# Nanobody replacements against S-adenosylmethionine tRNA ribosyltransferase

The target is S-adenosylmethionine tRNA ribosyltransferase from Rhodospirillales, possibly a single domain of it.

Target sequence: MTSDPAEKAILSQLAAAGAHKSICPTEAARALAGNPPGDKWRASLSPIRLAAQRLAKAGRIEILRKGKPVALEDARGVIRLRLPISE

Starting nanobody, numbered sequentially along the chain: QVKLQESGGGLVQPGESLTLSCAVSVRDFSKYVLGWYRQAPGKQREMVASITDDGNLRYLDSVKGRFTVSRDNTKNTVKLQMNSLKPEDTAIYYCNAVRVLRTGISRYWGQGTQVTVSS

This is the structural model for those sequences.
Amino acid sequence: MTSDPAEKAILSQLAAAGAHKSICPTEAARALAGNPPGDKWRASLSPIRLAAQRLAKAGRIEILRKGKPVALEDARGVIRLRLPISE
Amino acid sequence: QVKLQESGGGLVQPGESLTLSCAVSVRDFSKYVLGWYRQAPGKQREMVASITDDGNLRYLDSVKGRFTVSRDNTKNTVKLQMNSLKPEDTAIYYCNAVRVLRTGISRYWGQGTQVTVSS
Repeated sequence: MTSDPAEKAILSQLAAAGAHKSICPTEAARALAGNPPGDKWRASLSPIRLAAQRLAKAGRIEILRKGKPVALEDARGVIRLRLPISE
Repeated sequence: QVKLQESGGGLVQPGESLTLSCAVSVRDFSKYVLGWYRQAPGKQREMVASITDDGNLRYLDSVKGRFTVSRDNTKNTVKLQMNSLKPEDTAIYYCNAVRVLRTGISRYWGQGTQVTVSS
């Protein structure tokens, strides 16, 4: 699971963004694709979105819509990703 | 025990440059996400620059083009080159190291180094 490049890209980008910051899937997709010129990162969006669902199911991240955490069944459309906020 | 030691802070005039350095005492340095944060009086700590284990860079918008983060995996150091310093860059600068593991994320901080840019 942690050896999955898409999951690693998400977690590394969240770690790099800073505490309590969210990222968009595009940021992780660009990193997974090796920060290519142009739009070649788009091929990485599907693996990134699938990895985000796996990480959220495992409690490693939260998926946000309109700034609020949502359940996996509601994680559609425009989303952002964030490390879980600890109590 | 993970230890981070910052150096290179000081008092400078506007427009001058400083280089911050951080020695990171860890076994698998190349696997860490490294960064620099700063905290000015009365403000929350904010990310200034970061560099992932595969070299991906991120910068605070107000420092883009002026600051450069780099890492040396043979010396276990991360550096922040700060050019064109402004009074609003005055803060305590903290080195940060993050290890991403299957079971969690561990985040470690240095003690900080003061950077003061005279007004």

All structures and binding outcomes here are computed predictions, with no affinity measurements behind them.

## Trial 1: R107Y

Problem: What does R107Y, in the binder's CDR3, do to the starting design?

Solution: Predicted binding is essentially unchanged. R107 hydrogen-bonds to the backbone of target A15, whereas tyrosine only grazes target L83, so that bond appears dispensable. The starting design remains the current lead.

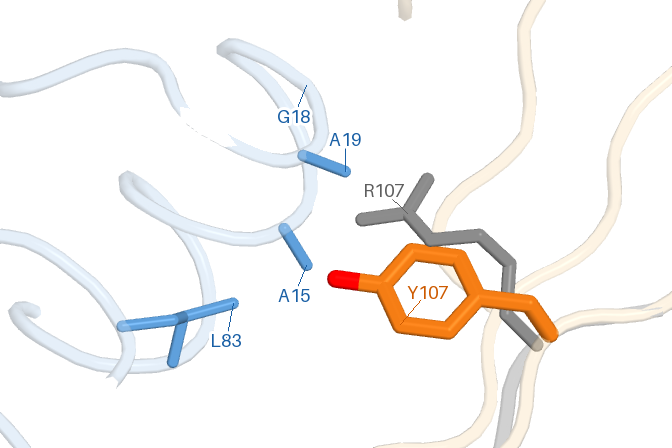
R107Y near target A15, G18, A19 and L83, with the old side chain gray, the new one orange and target residues blue. The close-ups each come from a single predicted structure, whose polar contacts are dashed; the text counts only contacts that most of the models share.

## Trial 2: V100T+R102P+T103Y

Problem: How does the binder fare with V100T+R102P+T103Y in CDR3?

Solution: It ranks far worse, and the replacements are dropped. In the current lead, V100 rests against target L11, the backbone of R102 hydrogen-bonds to target R60, and T103 brushes R60. The variant cannot be placed reliably on the target, and this trial alone cannot single out a cause.

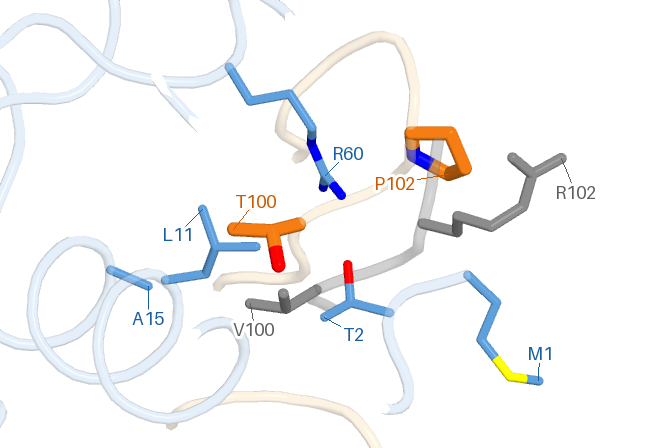
V100T and R102P with target M1, T2, L11, A15 and R60.

## Trial 3: S50F

Problem: What follows from S50F in CDR2?

Solution: It is predicted to weaken binding greatly and is discarded. S50 lies against target A16 and hydrogen-bonds to its backbone. Phenylalanine cannot make that bond and is probably too bulky so close to the helix, though no dependable binding geometry emerges to confirm this.

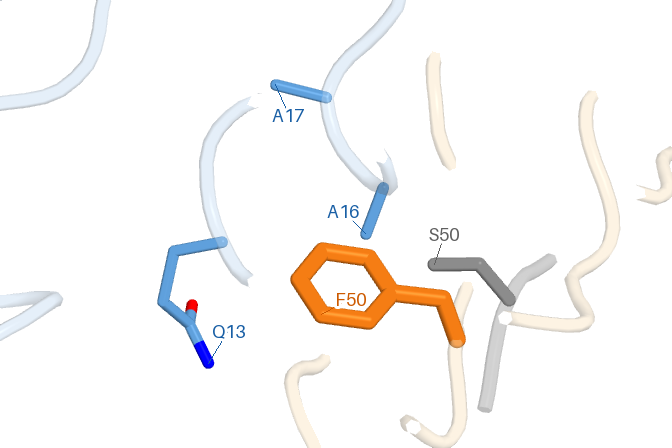
S50F beside target Q13, A16 and A17.

## Trial 4: V100T

Problem: What does V100T do by itself?

Solution: It is computed to be highly unfavorable and is not kept. Threonine resembles valine in shape but brings a hydroxyl to the hydrophobic contact with target L11, a likely reason why no convincing complex is found. This replacement alone could account for trial 2.

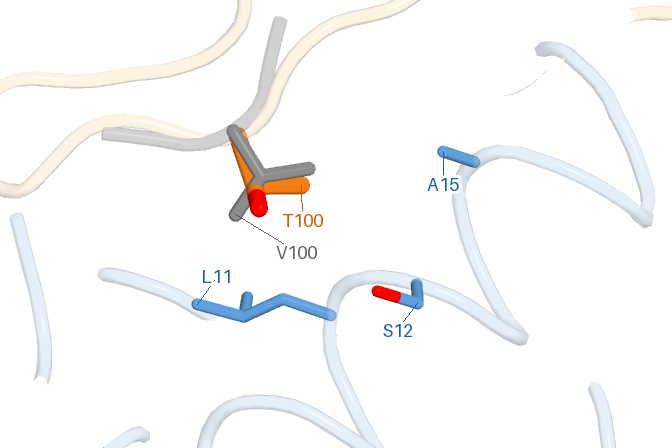
V100T beside target L11, S12 and A15.

## Trial 5: R102E

Problem: How does the CDR3 charge reversal R102E affect the design?

Solution: It is predicted to boost binding. Glutamate retains the backbone hydrogen bond to target R60 and adds contact with target M1. Removing a positive charge near R60 may also help, although no salt bridge appears. R102E is carried forward into the current lead.

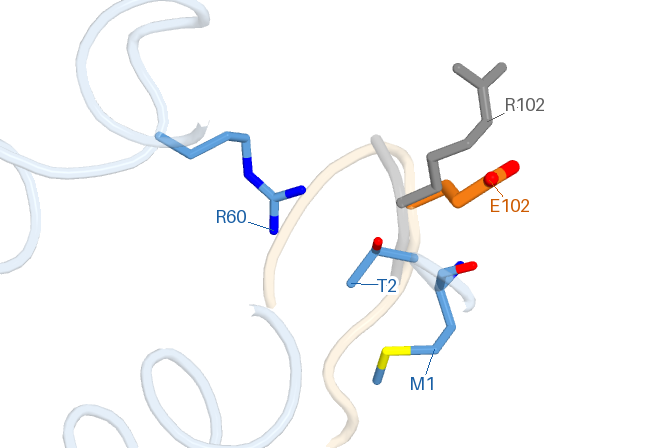
R102E with target M1, T2 and R60.

## Trial 6: I105M

Problem: What happens with I105M in CDR3?

Solution: The variant ranks better and becomes the current lead. Isoleucine meets only target L83, while methionine also reaches target L11 and A15. Its longer, flexible side chain seems to fill this hydrophobic patch more completely. Next door, binder G104 gains a backbone hydrogen bond to target R60.

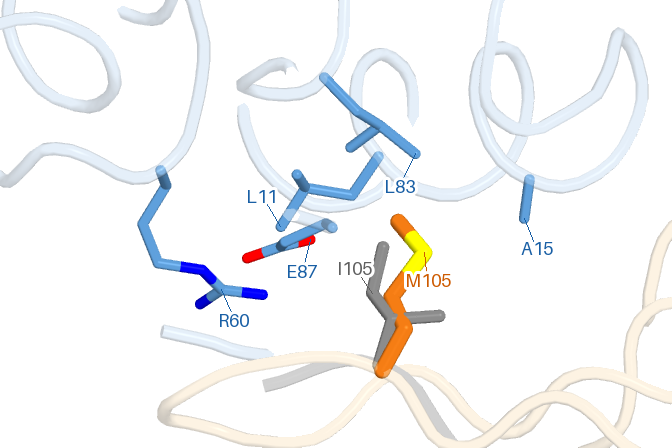
I105M among target L11, A15, R60 and L83.

## Trial 7: S30D+N56S+R107W

Problem: What comes of S30D+N56S+R107W, spread across the three CDRs?

Solution: The combination is predicted to diminish binding and is set aside. Position 30, in CDR1, has no lasting target contact before or after. N56 touches target A31 and hydrogen-bonds to target N35; serine gives up A31 and bonds to both Q13 and N35. Tryptophan trades the R107 bond to the target A15 backbone for packing against A15, G18 and A19. These contacts do not explain the decline.

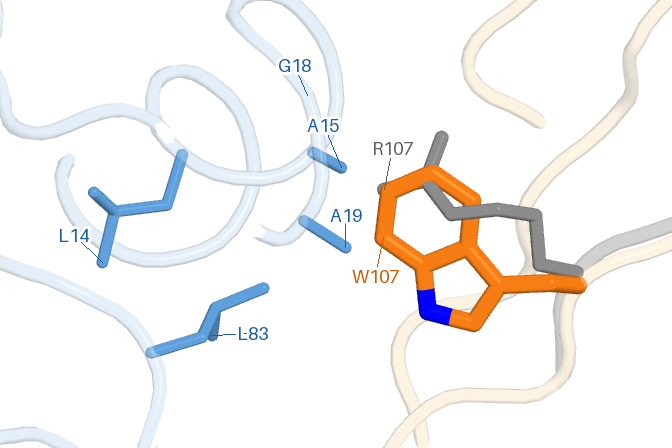
R107W near target L14, A15, G18, A19 and L83.

## Trial 8: M105S

Problem: How does M105S compare with the current lead?

Solution: It is computed to be unfavorable, so M105 stays. Serine hydrogen-bonds to target R60 but surrenders methionine's contacts with L11, A15 and L83. The polar bond apparently cannot make up for the lost hydrophobic packing.

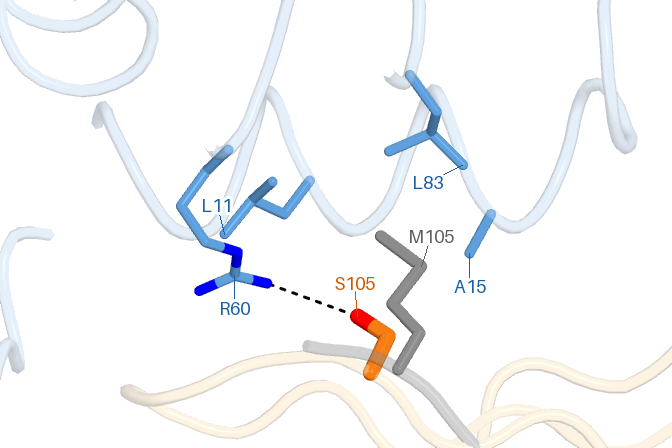
M105S with target L11, A15, R60 and L83.

## Trial 9: M105T

Problem: What is the effect of M105T?

Solution: It ranks worse and is not adopted. Like serine, threonine bonds to target R60 and leaves L11, A15 and L83 behind. Taken with isoleucine and methionine, these variants suggest that position 105 benefits from both nonpolar character and reach.

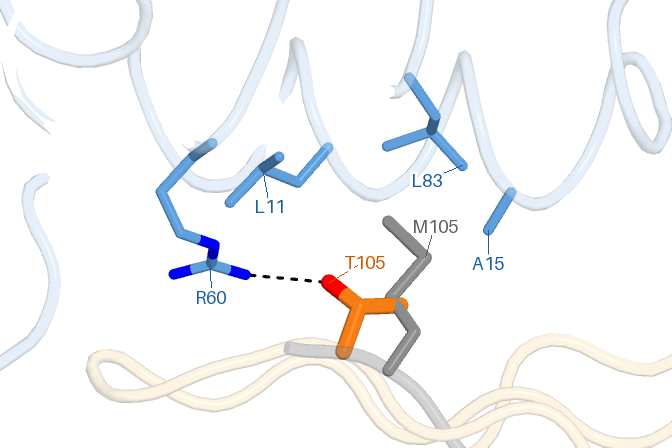
M105T with target L11, A15, R60 and L83.

## Trial 10: S50T+R58A+E102D

Problem: What does S50T+R58A+E102D, spanning CDR2 and CDR3, do?

Solution: It is predicted to weaken binding sharply and is rejected. T50 still touches target A16 but loses serine's bond to its backbone, while binder framework residue Y37 gains one. Alanine forfeits everything R58 provides: a hydrogen bond to target Q13, packing against A17 and a salt bridge with E27. D102 keeps the backbone bond to target R60 but no longer reaches M1. Losing R58 is a plausible cause, but it is never tested alone.

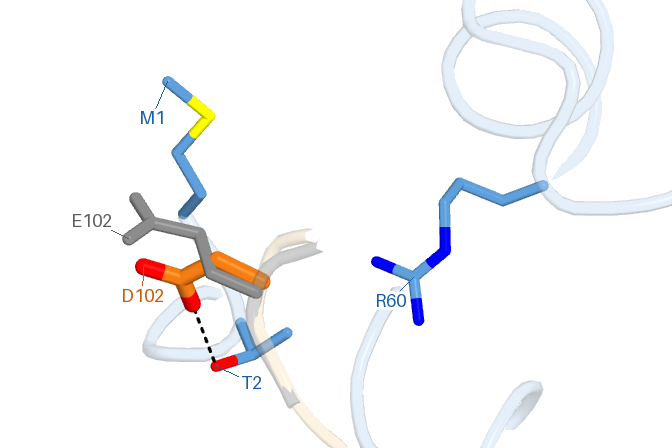
E102D with target M1, T2 and R60.

## Trial 11: N56S

Problem: What does N56S in CDR2 do on its own?

Solution: It ranks about level with the current lead, which stays in place. Serine exchanges asparagine's contacts with target A31 and N35 for a hydrogen bond to Q13, and binder V100 picks up contact with target K8. The trade looks even, suggesting that the decline in trial 7 involves S30D, R107W or the combination.

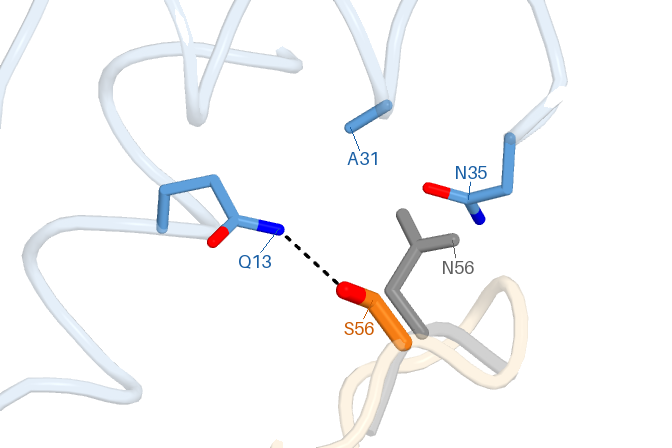
N56S near target Q13, A31 and N35.

## Trial 12: L101P+G104P+R107F

Problem: What results from L101P+G104P+R107F in CDR3?

Solution: The set is predicted to strengthen binding, and all three replacements enter the current lead. P101 keeps leucine's backbone bond to target R60 and adds contact with T2, while P104 loses glycine's bond to R60. F107 gives up arginine's bond to the target A15 backbone and lies against G18, A19 and L83.

Other contacts shift too. Binder T103 now meets target L11 and hydrogen-bonds to R60, and binder D53 bonds to target S12. Binder V100 leaves L11, and E102 leaves M1 and R60. The prolines may stiffen the loop while phenylalanine covers nonpolar surface, but no single replacement can be credited.

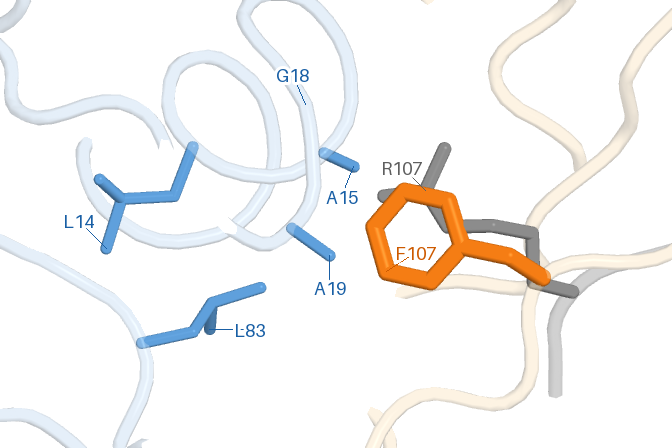
R107F near target L14, A15, G18, A19 and L83.

## Trial 13: V98Q+T103N+F107R

Problem: How does V98Q+T103N+F107R in CDR3 fare?

Solution: It is computed to be strongly unfavorable and is discarded. In the current lead, V98 touches target A15, T103 engages L11 and R60, and F107 covers G18, A19 and L83. All three become more polar, which may spoil this packing, but the variant has no trustworthy placement from which to judge.

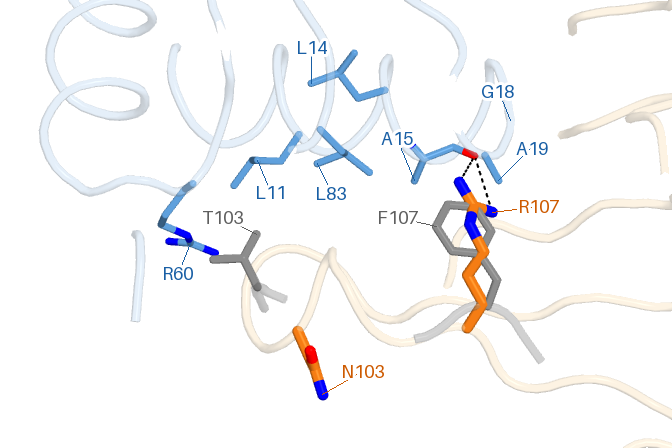
F107R and T103N with target L11, A15, G18, A19, R60 and L83.

## Trial 14: P101D

Problem: What does P101D change in CDR3?

Solution: It is predicted to diminish binding, so proline stays. Aspartate touches target M1 but loses the T2 contact and the backbone bond to R60, which both leucine and proline make. Binder V100 takes over from T103 against target L11, suggesting that the loop settles differently.

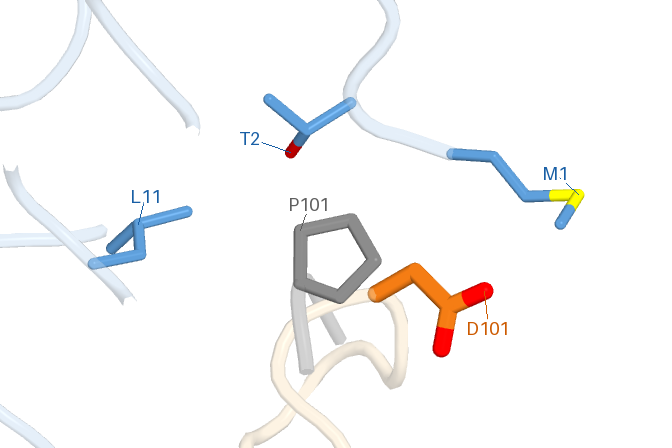
P101D with target M1, T2 and L11.

## Trial 15: S50D+T52Q+R58T

Problem: What is the outcome of S50D+T52Q+R58T in CDR2?

Solution: The variant ranks far worse and is dropped. The replacements affect S50's bond to the target A16 backbone, T52's contact with S12, and R58's links to Q13, A17 and E27. Adding an acid while removing the partner of target E27 may be costly, but the modelled complex is too uncertain to separate the effects.

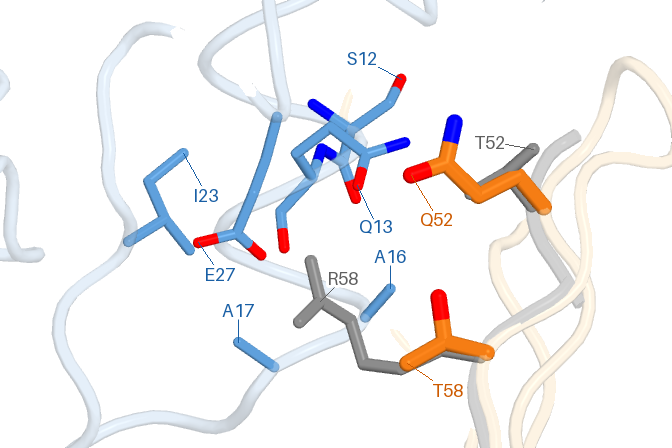
T52Q and R58T, laid onto the earlier design's pose, with target S12, Q13, A16, A17 and E27.

## Trial 16: D53Y

Problem: How does D53Y in CDR2 affect the design?

Solution: It is predicted to weaken binding severely and is not kept. D53 forms a salt bridge with target K8 and a hydrogen bond to S12. Tyrosine merely leans against both, and binder V100 regains contact with target L11. The added packing seems a poor substitute for the charge pair and hydrogen bond.

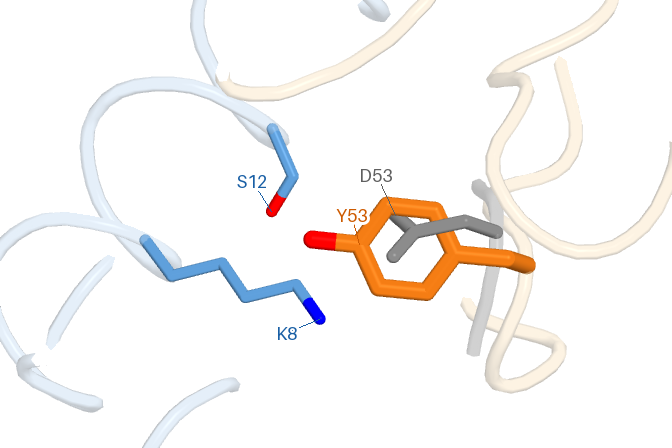
D53Y beside target K8 and S12.

## Trial 17: V98Q

Problem: What does V98Q do alone?

Solution: It ranks far worse, leaving the current lead unchanged. V98 sits against the methyl group of target A15, where a longer, polar glutamine probably fits poorly, and no reliable complex is obtained. This replacement could by itself explain trial 13.

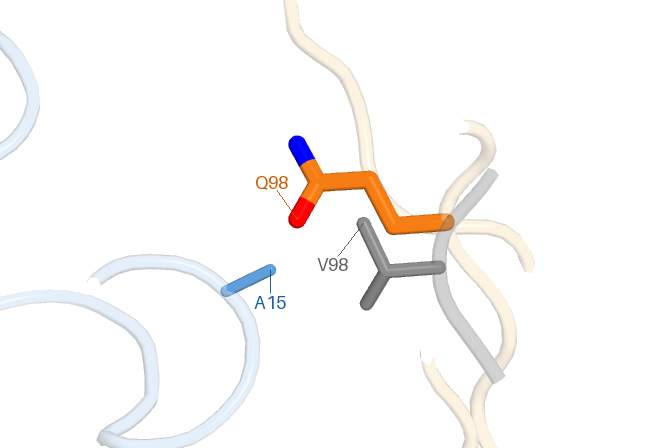
V98Q beside target A15.

## The final design

The best design overall is that of trial 12, carrying L101P+R102E+G104P+I105M+R107F. It ranks far better than the start, and its interface is predicted with confidence.

Final sequence: QVKLQESGGGLVQPGESLTLSCAVSVRDFSKYVLGWYRQAPGKQREMVASITDDGNLRYLDSVKGRFTVSRDNTKNTVKLQMNSLKPEDTAIYYCNAVRVPETPMSFYWGQGTQVTVSS

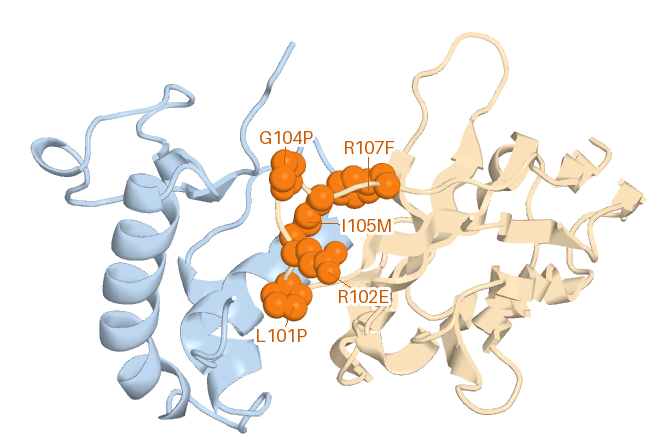
The whole final complex, with the target pale blue, the binder pale orange and side chains that differ from the start as orange spheres.

## What this target wants from a binder

The predictions favor compact side chains against the target helix bearing S12, A15 and A16: binder V33, S50, T52 and V98, with S50 bonding to the backbone. Beside these, they favor complementary charges, with binder D53 facing target K8 and binder R58 facing target E27, though R58 is only ever changed alongside other residues. Binder position 56 accepts asparagine or serine.

In CDR3, the predictions favor a long hydrophobic residue at 105, spanning target L11, A15 and L83. Binder P101 and T103 hold target R60, and F107 covers G18, A19 and L83, but this arrangement, including P104, is supported as a package. Glutamate is preferred to arginine at 102 when tested, although its contacts later disappear.

The models argue against bulk at binder position 50, losing the acid at 53, aspartate at 101, and polar replacements at 98, 100 or 105. For position 100, that evidence comes from before the loop's contacts shift in trial 12.